# Nanobody design against an Enterococcus DUF465 domain-containing protein

Target, the Enterococcus DUF465 domain-containing protein (possibly a single domain of it): MTTEFEVKMKQLHDKYGNLTLEERKAMRECLRKRYPLTFRRTESLKHDIVRLEAKRTQLELDGKHETDLSEVEKKVLEKKEAFLKLLVEVKKKEERR

Starting nanobody, numbered sequentially along the chain: QVQLQESGGGLVQAGSSLRLACAATGSISDIILMGWYRQAPGKQRGMVAIINFDGVGFYADSVKGRFTISRDNAKNTVYLQMNSLKPEDTATYYCHAGDPFIPIPSAKRDYYWGQGTQVTVSS

Predicted complex (target, then binder):
Amino acid sequence: MTTEFEVKMKQLHDKYGNLTLEERKAMRECLRKRYPLTFRRTESLKHDIVRLEAKRTQLELDGKHETDLSEVEKKVLEKKEAFLKLLVEVKKKEERR
Amino acid sequence: QVQLQESGGGLVQAGSSLRLACAATGSISDIILMGWYRQAPGKQRGMVAIINFDGVGFYADSVKGRFTISRDNAKNTVYLQMNSLKPEDTATYYCHAGDPFIPIPSAKRDYYWGQGTQVTVSS
């Protein structure tokens, strides 16, 4: 059974596209070398997403607090959208070079 | 598909140390998050420690200062060094791994679990 969170997550990636694993590795190196401010922002977003996913996982394992789970899931989606938008913007800049 | 294999569990005296290892195989280049959860009889499975690809760890309060998570990205293996073990640490320890940044074609968020390794700490 697919949850609402999973549907919204898929829609998010459909909207902003997907990078292959190799493309993500290349993008991280590009950010580190060429876009240092964006690199710090994307790494901070990754950190936040990992922490929030751990909290989300714990809430699911505990099996309750539907409002708390929904709040965490909203934050995960927001942080992932911010992360994906930054990747798309850098990709567009690199393509114009 | 990722497979996770835990090792290093056992029976030890309180105050002892153990080192758990979890080796990931399969589509291992996709693994960004690795970590350890534990479940004692009659309790919920709970987070012990997680580590991102960059080596930054996050810990449950009950283990801070005693447990250290680390990873070897070349071997796709995560380690949990457990020092000053207490009877309360007795549990089955499960390796956990995934990539929260991959789209979710599967319903389970691209996360994987190991089969578990038993740690028993006697007083």
């Amino acid at each position: 059974m697919t949850t609402e969170f999973e549907v919204k997550m898929k829609q998010l990636h459909d909207k902003y596209g997907n990078l292959t694993l190799e493309e993500r590795k290349a993008m991280r190196e590009c950010l580190r070398k060429r876009y240092p401010l964006t690199f710090r922002r994307t790494e901070s977003l990754k950190h936040d997403i990992v922490r929030l996913e751990a909290k989300r996982t714990q809430l699911e394992l505990d099996g309750k607090h539907e409002t708390d789970l929904s709040e965490v899931e909203k934050k995960v989606l927001e942080k992932k959208e911010a992360f994906l938008k930054l990747l798309v913007e850098v990709k567009k800049k690199e393509e114009r070079r | 598909q990722v497979q996770l294999q835990e090792s290093g569990g056992g029976l030890v005296q309180a105050g002892s140390s153990l080192r758990l290892a979890c080796a990931a195989t399969g589509s291992i280049s996709d693994i960004i998050l690795m970590g350890w959860y534990r479940q004692a009889p009659g309790k919920q499975r709970g987070m012990v420690a997680i580590i991102n690809f960059d080596g930054v760890g996050f810990y449950a309060d009950s283990v801070k200062g005693r447990f250290t998570i680390s990873r070897d990205n070349a071997k796709n293996t995560v380690y949990l060094q457990m020092n000053s073990l207490k009877p309360e640490d007795t549990a089955t320890y499960y390796c956990h791994a995934g990539d929260p940044f991959i789209p979710i074609p599967s319903a389970k968020r691209d996360y994987y679990w190991g089969q578990g390794t038993q740690v028993t700490v006697s007083s």

All structures and binding outcomes here are computed predictions, not measurements.

## CDR2 and the target helix around H47

Step 1 makes the CDR2 swap V56->F, and the result ranks better than the starting design. Valine only grazes the target's H47, whereas phenylalanine lies against both H47 and R51. The ring probably supplies the reach and flat surface needed to cover these long side chains. Elsewhere, binder I32 meets target L21, and binder F101 gains a backbone hydrogen bond to target H13. This design becomes the parent, on which further swaps are made.

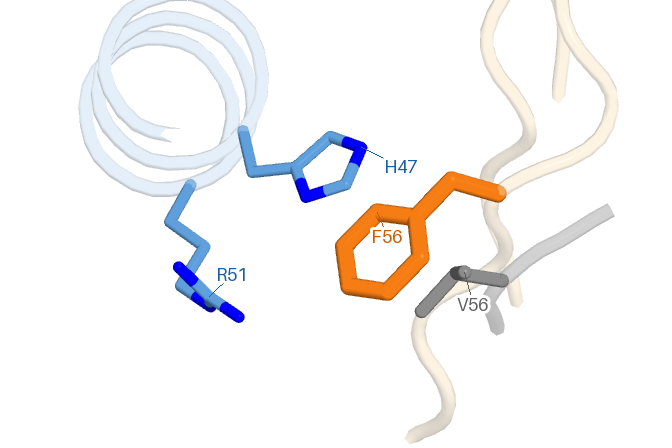
V56->F beside target H47 and R51, with the old side chain in gray, the new one in orange and target residues in blue. Only one of the repeated predictions is pictured each time, with dashes for its possible hydrogen bonds; the text counts only contacts that most of the models share.

Step 2, D54->Y/F56->T, scores below the parent. Binder D54 forms salt bridges with the target's R28 and K46, despite the like charge of target E43 nearby. Tyrosine still touches R28 but cannot pair with either charge, and threonine at 56 holds no lasting contact. Either loss could matter, and the pair is dropped.

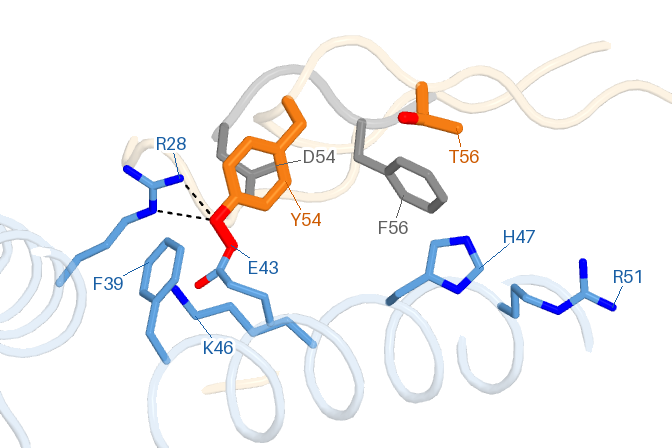
D54->Y/F56->T near target R28, E43, K46, H47 and R51.

With F56->T alone, step 3 is expected to be a weaker binder than the parent. The short threonine gives up target R51 and only brushes H47, and the binder also loses its I32 contact with L21 and its D54 salt bridge to R28. Since this swap is harmful by itself, step 2 cannot establish a separate cost for D54->Y. F56 stays.

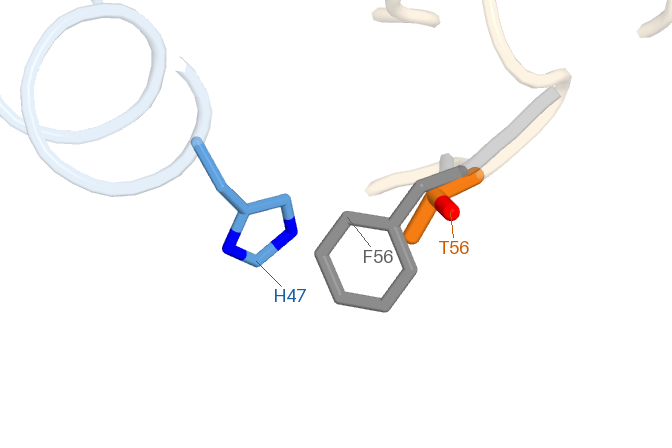
F56->T beside target H47, with the old binder laid onto the new pose.

## CDR3 and the charges beside CDR2

In step 4, the CDR3 swap R109->N ranks level with the parent. Neither arginine nor asparagine keeps a hold on the target, so the charge seems to contribute little in this pose. Binder F58 slips off target H47 without evident cost. The swap is not kept.

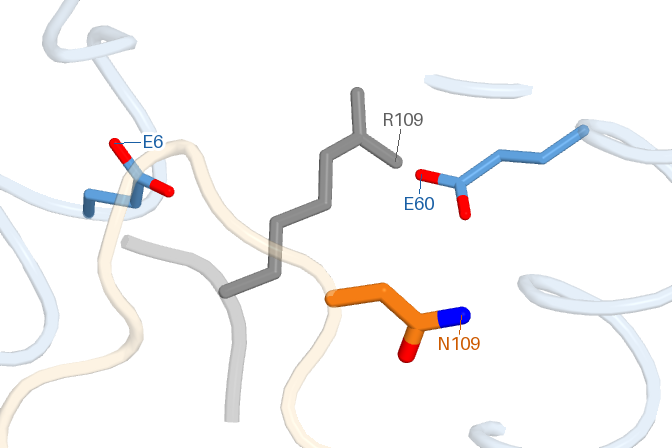
R109->N with target E6 and E60.

Step 5 tries I104->V, also in CDR3, and scores about the same as the parent. Isoleucine just reaches the target's E6, and the shorter valine has no persistent contact. There is apparently little here to lose, and I104 remains.

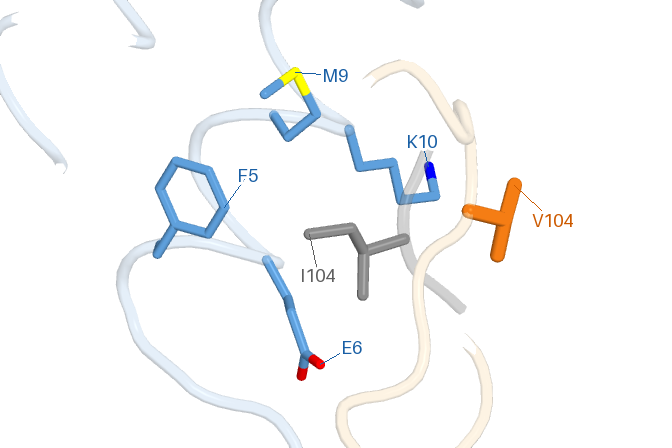
I104->V near target F5, E6, M9 and K10.

D54->W/H96->S, in step 6, ranks far worse than the parent. The model cannot place this variant reliably, so there are no new contacts to read. In the parent, D54 pairs with target R28 and K46, while H96 in CDR3 only skims target T57. Putting a bulky neutral ring in place of the aspartate is a plausible cause, but neither swap is tested alone. Both are discarded.

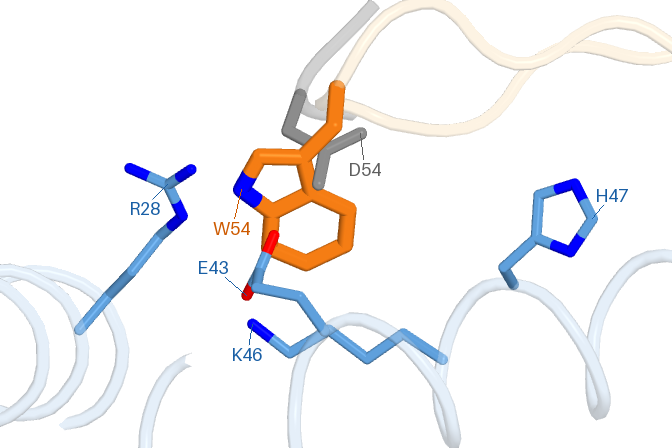
D54->W among target R28, E43, K46 and H47.

For step 7 the swap is I104->L, which leaves the ranking essentially unchanged. Leucine loses the faint touch on target E6, while the neighboring binder P103 picks up target M9. As with valine, the shape of this hydrophobic side chain seems unimportant, and the parent stands.

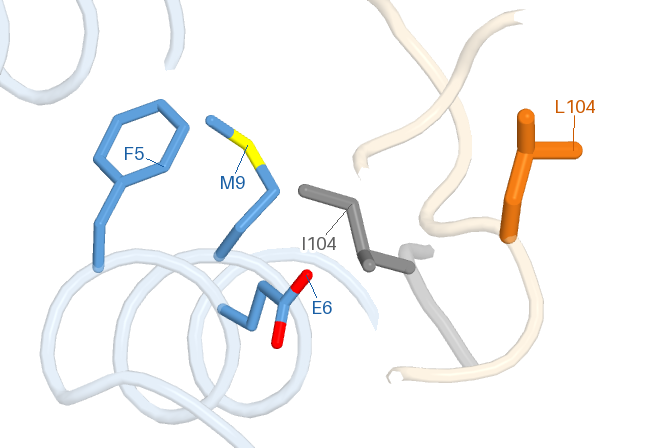
I104->L near target F5, E6 and M9.

Step 8, I102->S, scores on a par with the parent. This CDR3 isoleucine sits loosely near the target's M9, H13 and R24, and serine sits just as loosely near H13 and K80. Removing a hydrophobic group probably costs little when it is not well buried. I102 is retained.

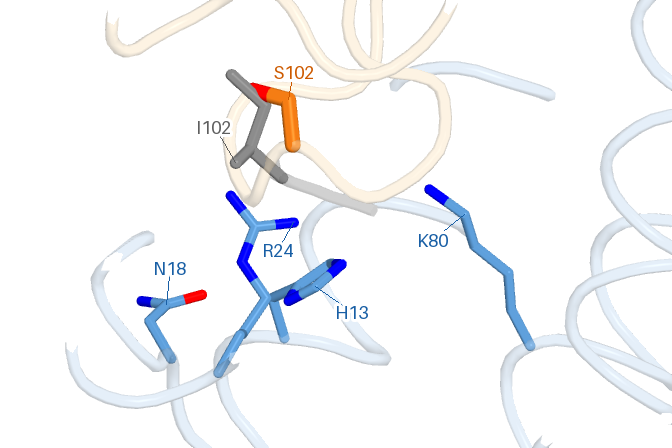
I102->S with target H13, N18, R24 and K80.

Step 9 introduces P103->S in CDR3 and is expected to be a stronger binder than the parent. The local contacts do not explain this: proline rests against target H13 and N18, while serine only grazes H13. Freeing the backbone from the proline ring may let the binder settle differently. CDR2 does shift, with F56 gaining target V50, and F58 leaving H47 and V50 and gaining A54. Binder R109 also comes near the like-charged target R56. The new parent carries F56 and S103.

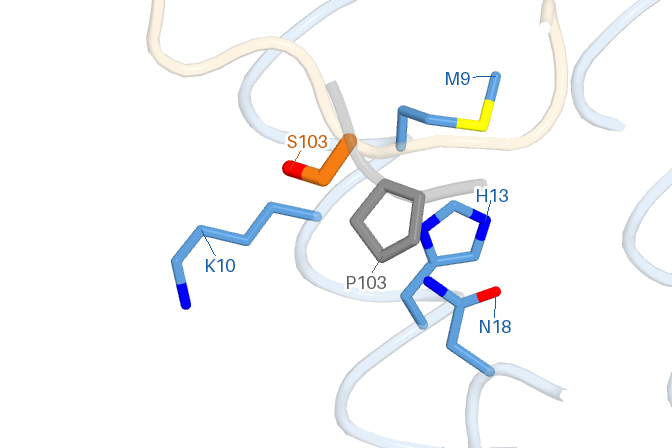
P103->S near target M9, K10, H13 and N18.

## The target surface from H47 to A54

Step 10 combines I50->Y in CDR2 with D99->Y in CDR3 and ranks worse than the parent. Binder I50 covers the target's V50 and A54, but tyrosine keeps only A54. At 99, a slight contact with target R24 disappears. Binder F56 also loses V50, and F101 loses its hydrogen bond to H13, with a few new contacts forming elsewhere. Tyrosine may be too bulky for the small hydrophobic patch under I50, though the two effects cannot be separated. Neither swap is kept.

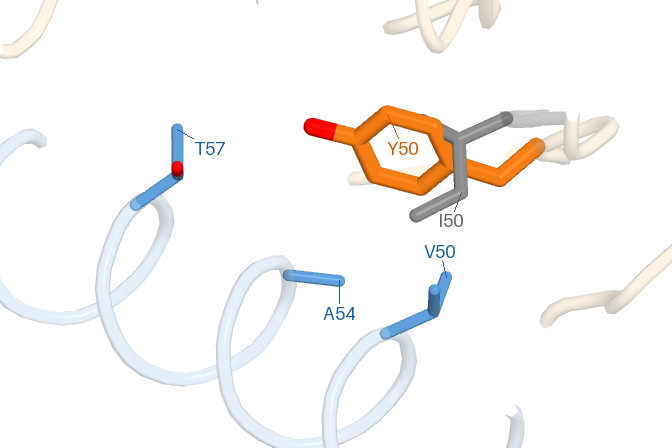
I50->Y beside target V50, A54 and T57.

Next, step 11 makes F56->Q, which scores far below the parent. Glutamine still reaches target H47 but lets go of V50. Binder F58 moves onto V50, abandoning R51 and A54. Length alone seems insufficient here, as a flexible polar chain is a poor substitute for a broad ring. F56 is retained.

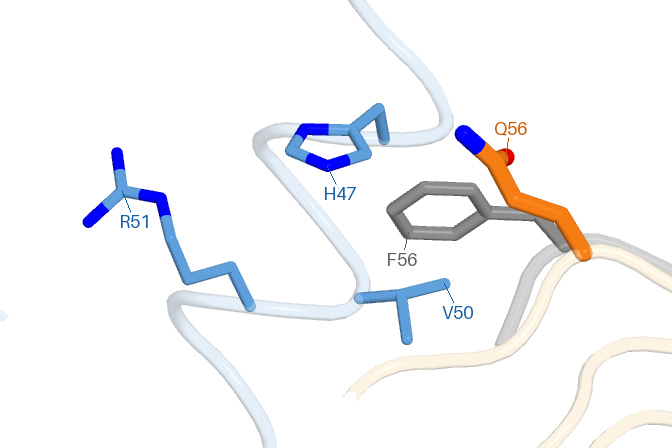
F56->Q with target H47, V50 and R51.

Step 12 restores the original residue with F56->V and is expected to be a much weaker binder than the parent. Valine makes only glancing contact with target H47. Although F58 gains target V50, binder L33 and N52 both lose it, and I50 loses A54. The ring at 56 therefore appears to help seat its neighbors as well. The parent is unchanged.

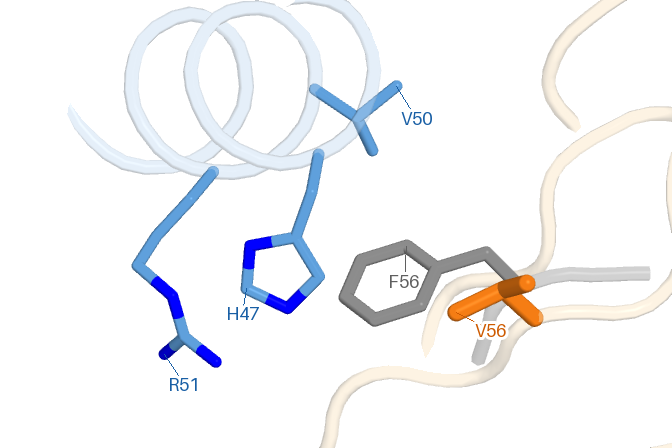
F56->V with target H47, V50 and R51.

Both CDR2 phenylalanines are replaced in step 13, F56->G/F58->G, and the design ranks far worse than the parent. Together they cover target H47, V50, R51 and A54, while the glycines leave only a trace of contact with H47. New contacts from binder P105 to E6 and from W113 to T57 evidently do not make up for the exposed helix face. The pair is rejected.

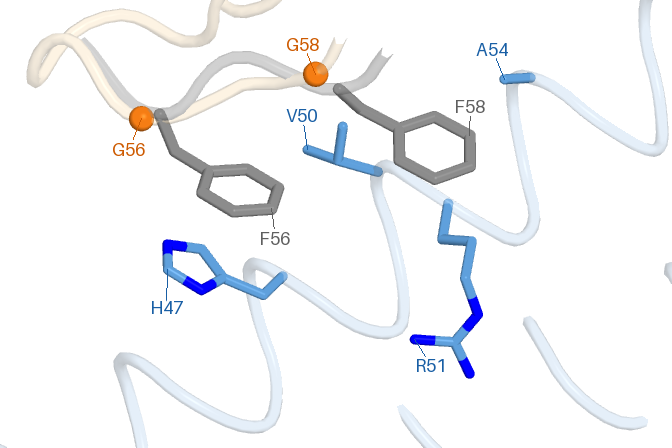
F56->G/F58->G along target H47, V50, R51 and A54.

Step 14 isolates F58->G, which scores below the parent. Position 58 no longer meets the target's R51 and A54, and binder I50 loses A54 too, while A107 gains target E6. F58 thus seems to contribute in its own right and is kept. The drop is smaller than in step 13, suggesting that F56 accounts for the additional loss there.

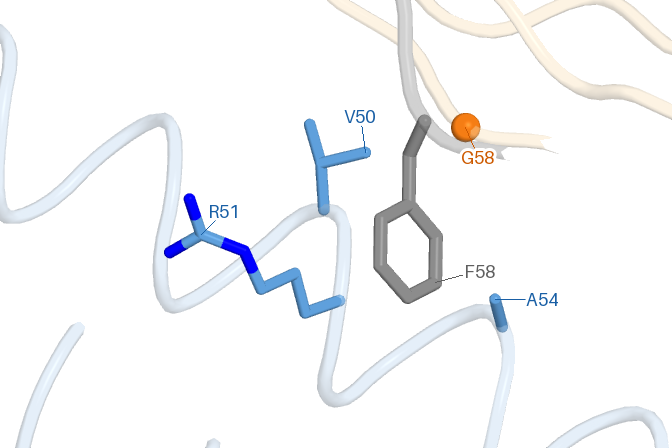
F58->G near target V50, R51 and A54.

## CDR3 around target R24

Step 15, D99->Q/F101->D, ranks better than the parent. Beforehand, binder D99 is only marginally in touch with the target's R24, and F101 lies against I49 and K80 with a backbone hydrogen bond to H13. Afterward, Q99 has no regular partner, and D101 trades the phenylalanine's contacts for a salt bridge to R24. The loop's negative charge has in effect moved two positions along, perhaps to where it reaches the arginine more easily. The gain belongs to the pair, since neither swap is tried alone, and both join the parent.

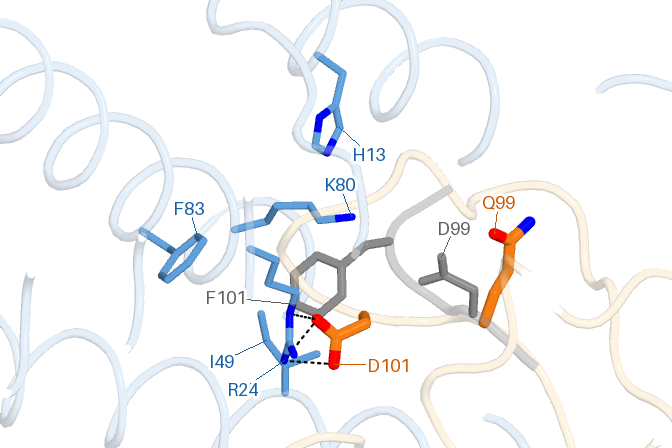
D99->Q/F101->D with target H13, R24, I49, K80 and F83.

## The target helix from H47 to E60

With F56->G, step 16 is expected to be a much weaker binder than the new parent. Glycine makes none of the ring's contacts with target H47 and V50. Binder F58 slides over to those two residues but gives up A54, while L33 loses target E53 and R109 loses its close fit against E60. One ring apparently cannot do the work of two, even with the revised CDR3. F56 stays.

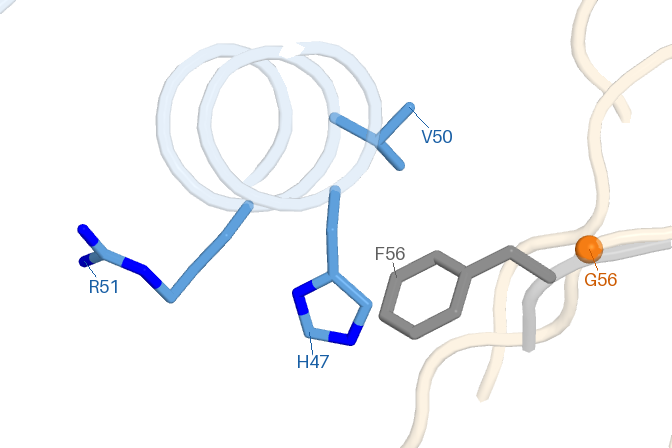
F56->G with target H47, V50 and R51.

The swap in step 17 is R109->K, and it scores about even with the parent. Binder R109 now lies against target E60 and forms a salt bridge with it, while also sitting close to the positive target R56. Lysine leaves both and only brushes E6. Lost attraction and relieved repulsion may cancel, or this site may simply matter little. R109 remains.

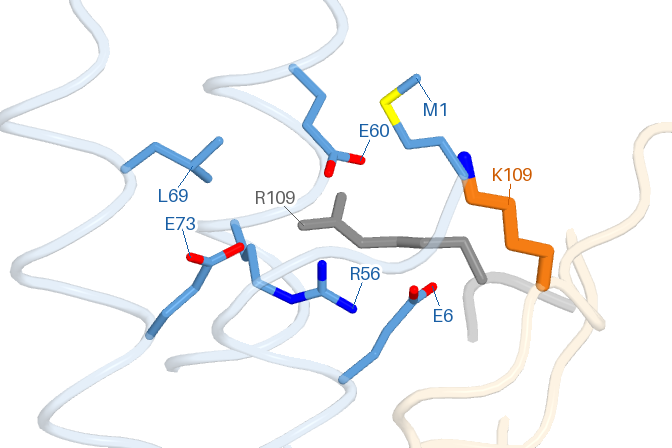
R109->K with target E6, R56 and E60.

Step 18 tries F56->Y, which ranks alongside the parent. Tyrosine preserves the contacts with target H47 and V50 and adds a hydrogen bond to R51. Elsewhere, binder I31 gains target L21, and R109 sits less snugly against E60. The extra bond brings no net benefit, which suggests that the ring is what counts. The parent keeps phenylalanine.

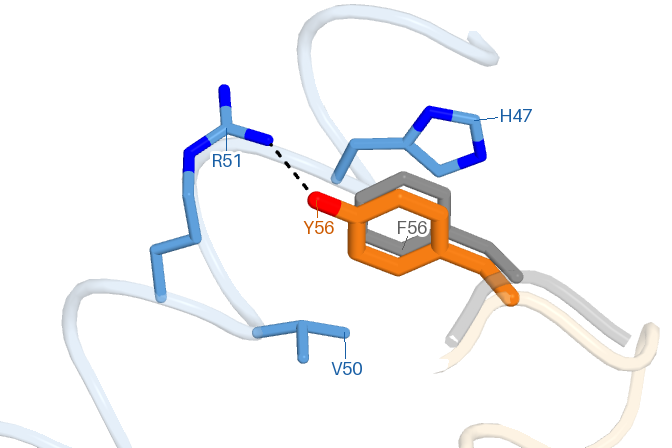
F56->Y with target H47, V50 and R51.

## The resulting design and what the target wants

The best design is that of step 15, carrying V56->F/D99->Q/F101->D/P103->S. It ranks far better than the start, and its interface is predicted with confidence.

Its sequence: QVQLQESGGGLVQAGSSLRLACAATGSISDIILMGWYRQAPGKQRGMVAIINFDGFGFYADSVKGRFTISRDNAKNTVYLQMNSLKPEDTATYYCHAGQPDISIPSAKRDYYWGQGTQVTVSS

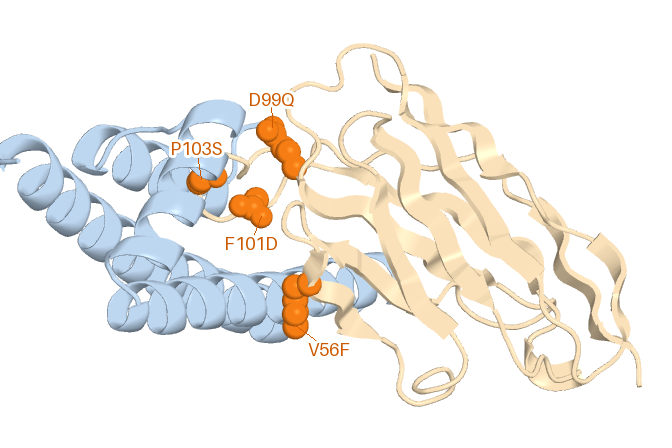
The whole final complex, with the target in pale blue, the binder in pale orange and side chains that differ from the start as orange spheres.

Above all, the predictions favor broad coverage of the target helix from H47 to A54. Binder position 56 wants an aromatic ring over H47 and V50: phenylalanine and tyrosine serve about equally, while valine, threonine, glutamine and glycine all rank worse. F58 supplies a second ring over R51 and A54, and binder L33, I50 and N52 close in around target V50.

The target's basic patch appears to suit acidic partners. In the final model, binder D54 pairs with R24, R28 and K46, and D101 also pairs with R24. The support for both comes from contacts and paired swaps, so it is less direct than for the rings.

In CDR3, the predictions prefer serine to proline at 103, and positions 104 and 109 tolerate the alternatives tried. I102 ends up against target K46, I49, K80 and F83, so its earlier tolerance of serine may no longer hold. Other modelled contacts are untested: binder P105 meets target H13 and N18, Y111 hydrogen-bonds to E53, framework Y37, R45 and W113 surround L61, and R45 and M47 make backbone hydrogen bonds to target Q58.

The predictions argue against small or non-aromatic side chains at binder 56 and against stripping the ring from 58. More tentatively, they also discourage bulky aromatics in place of binder I50 or D54.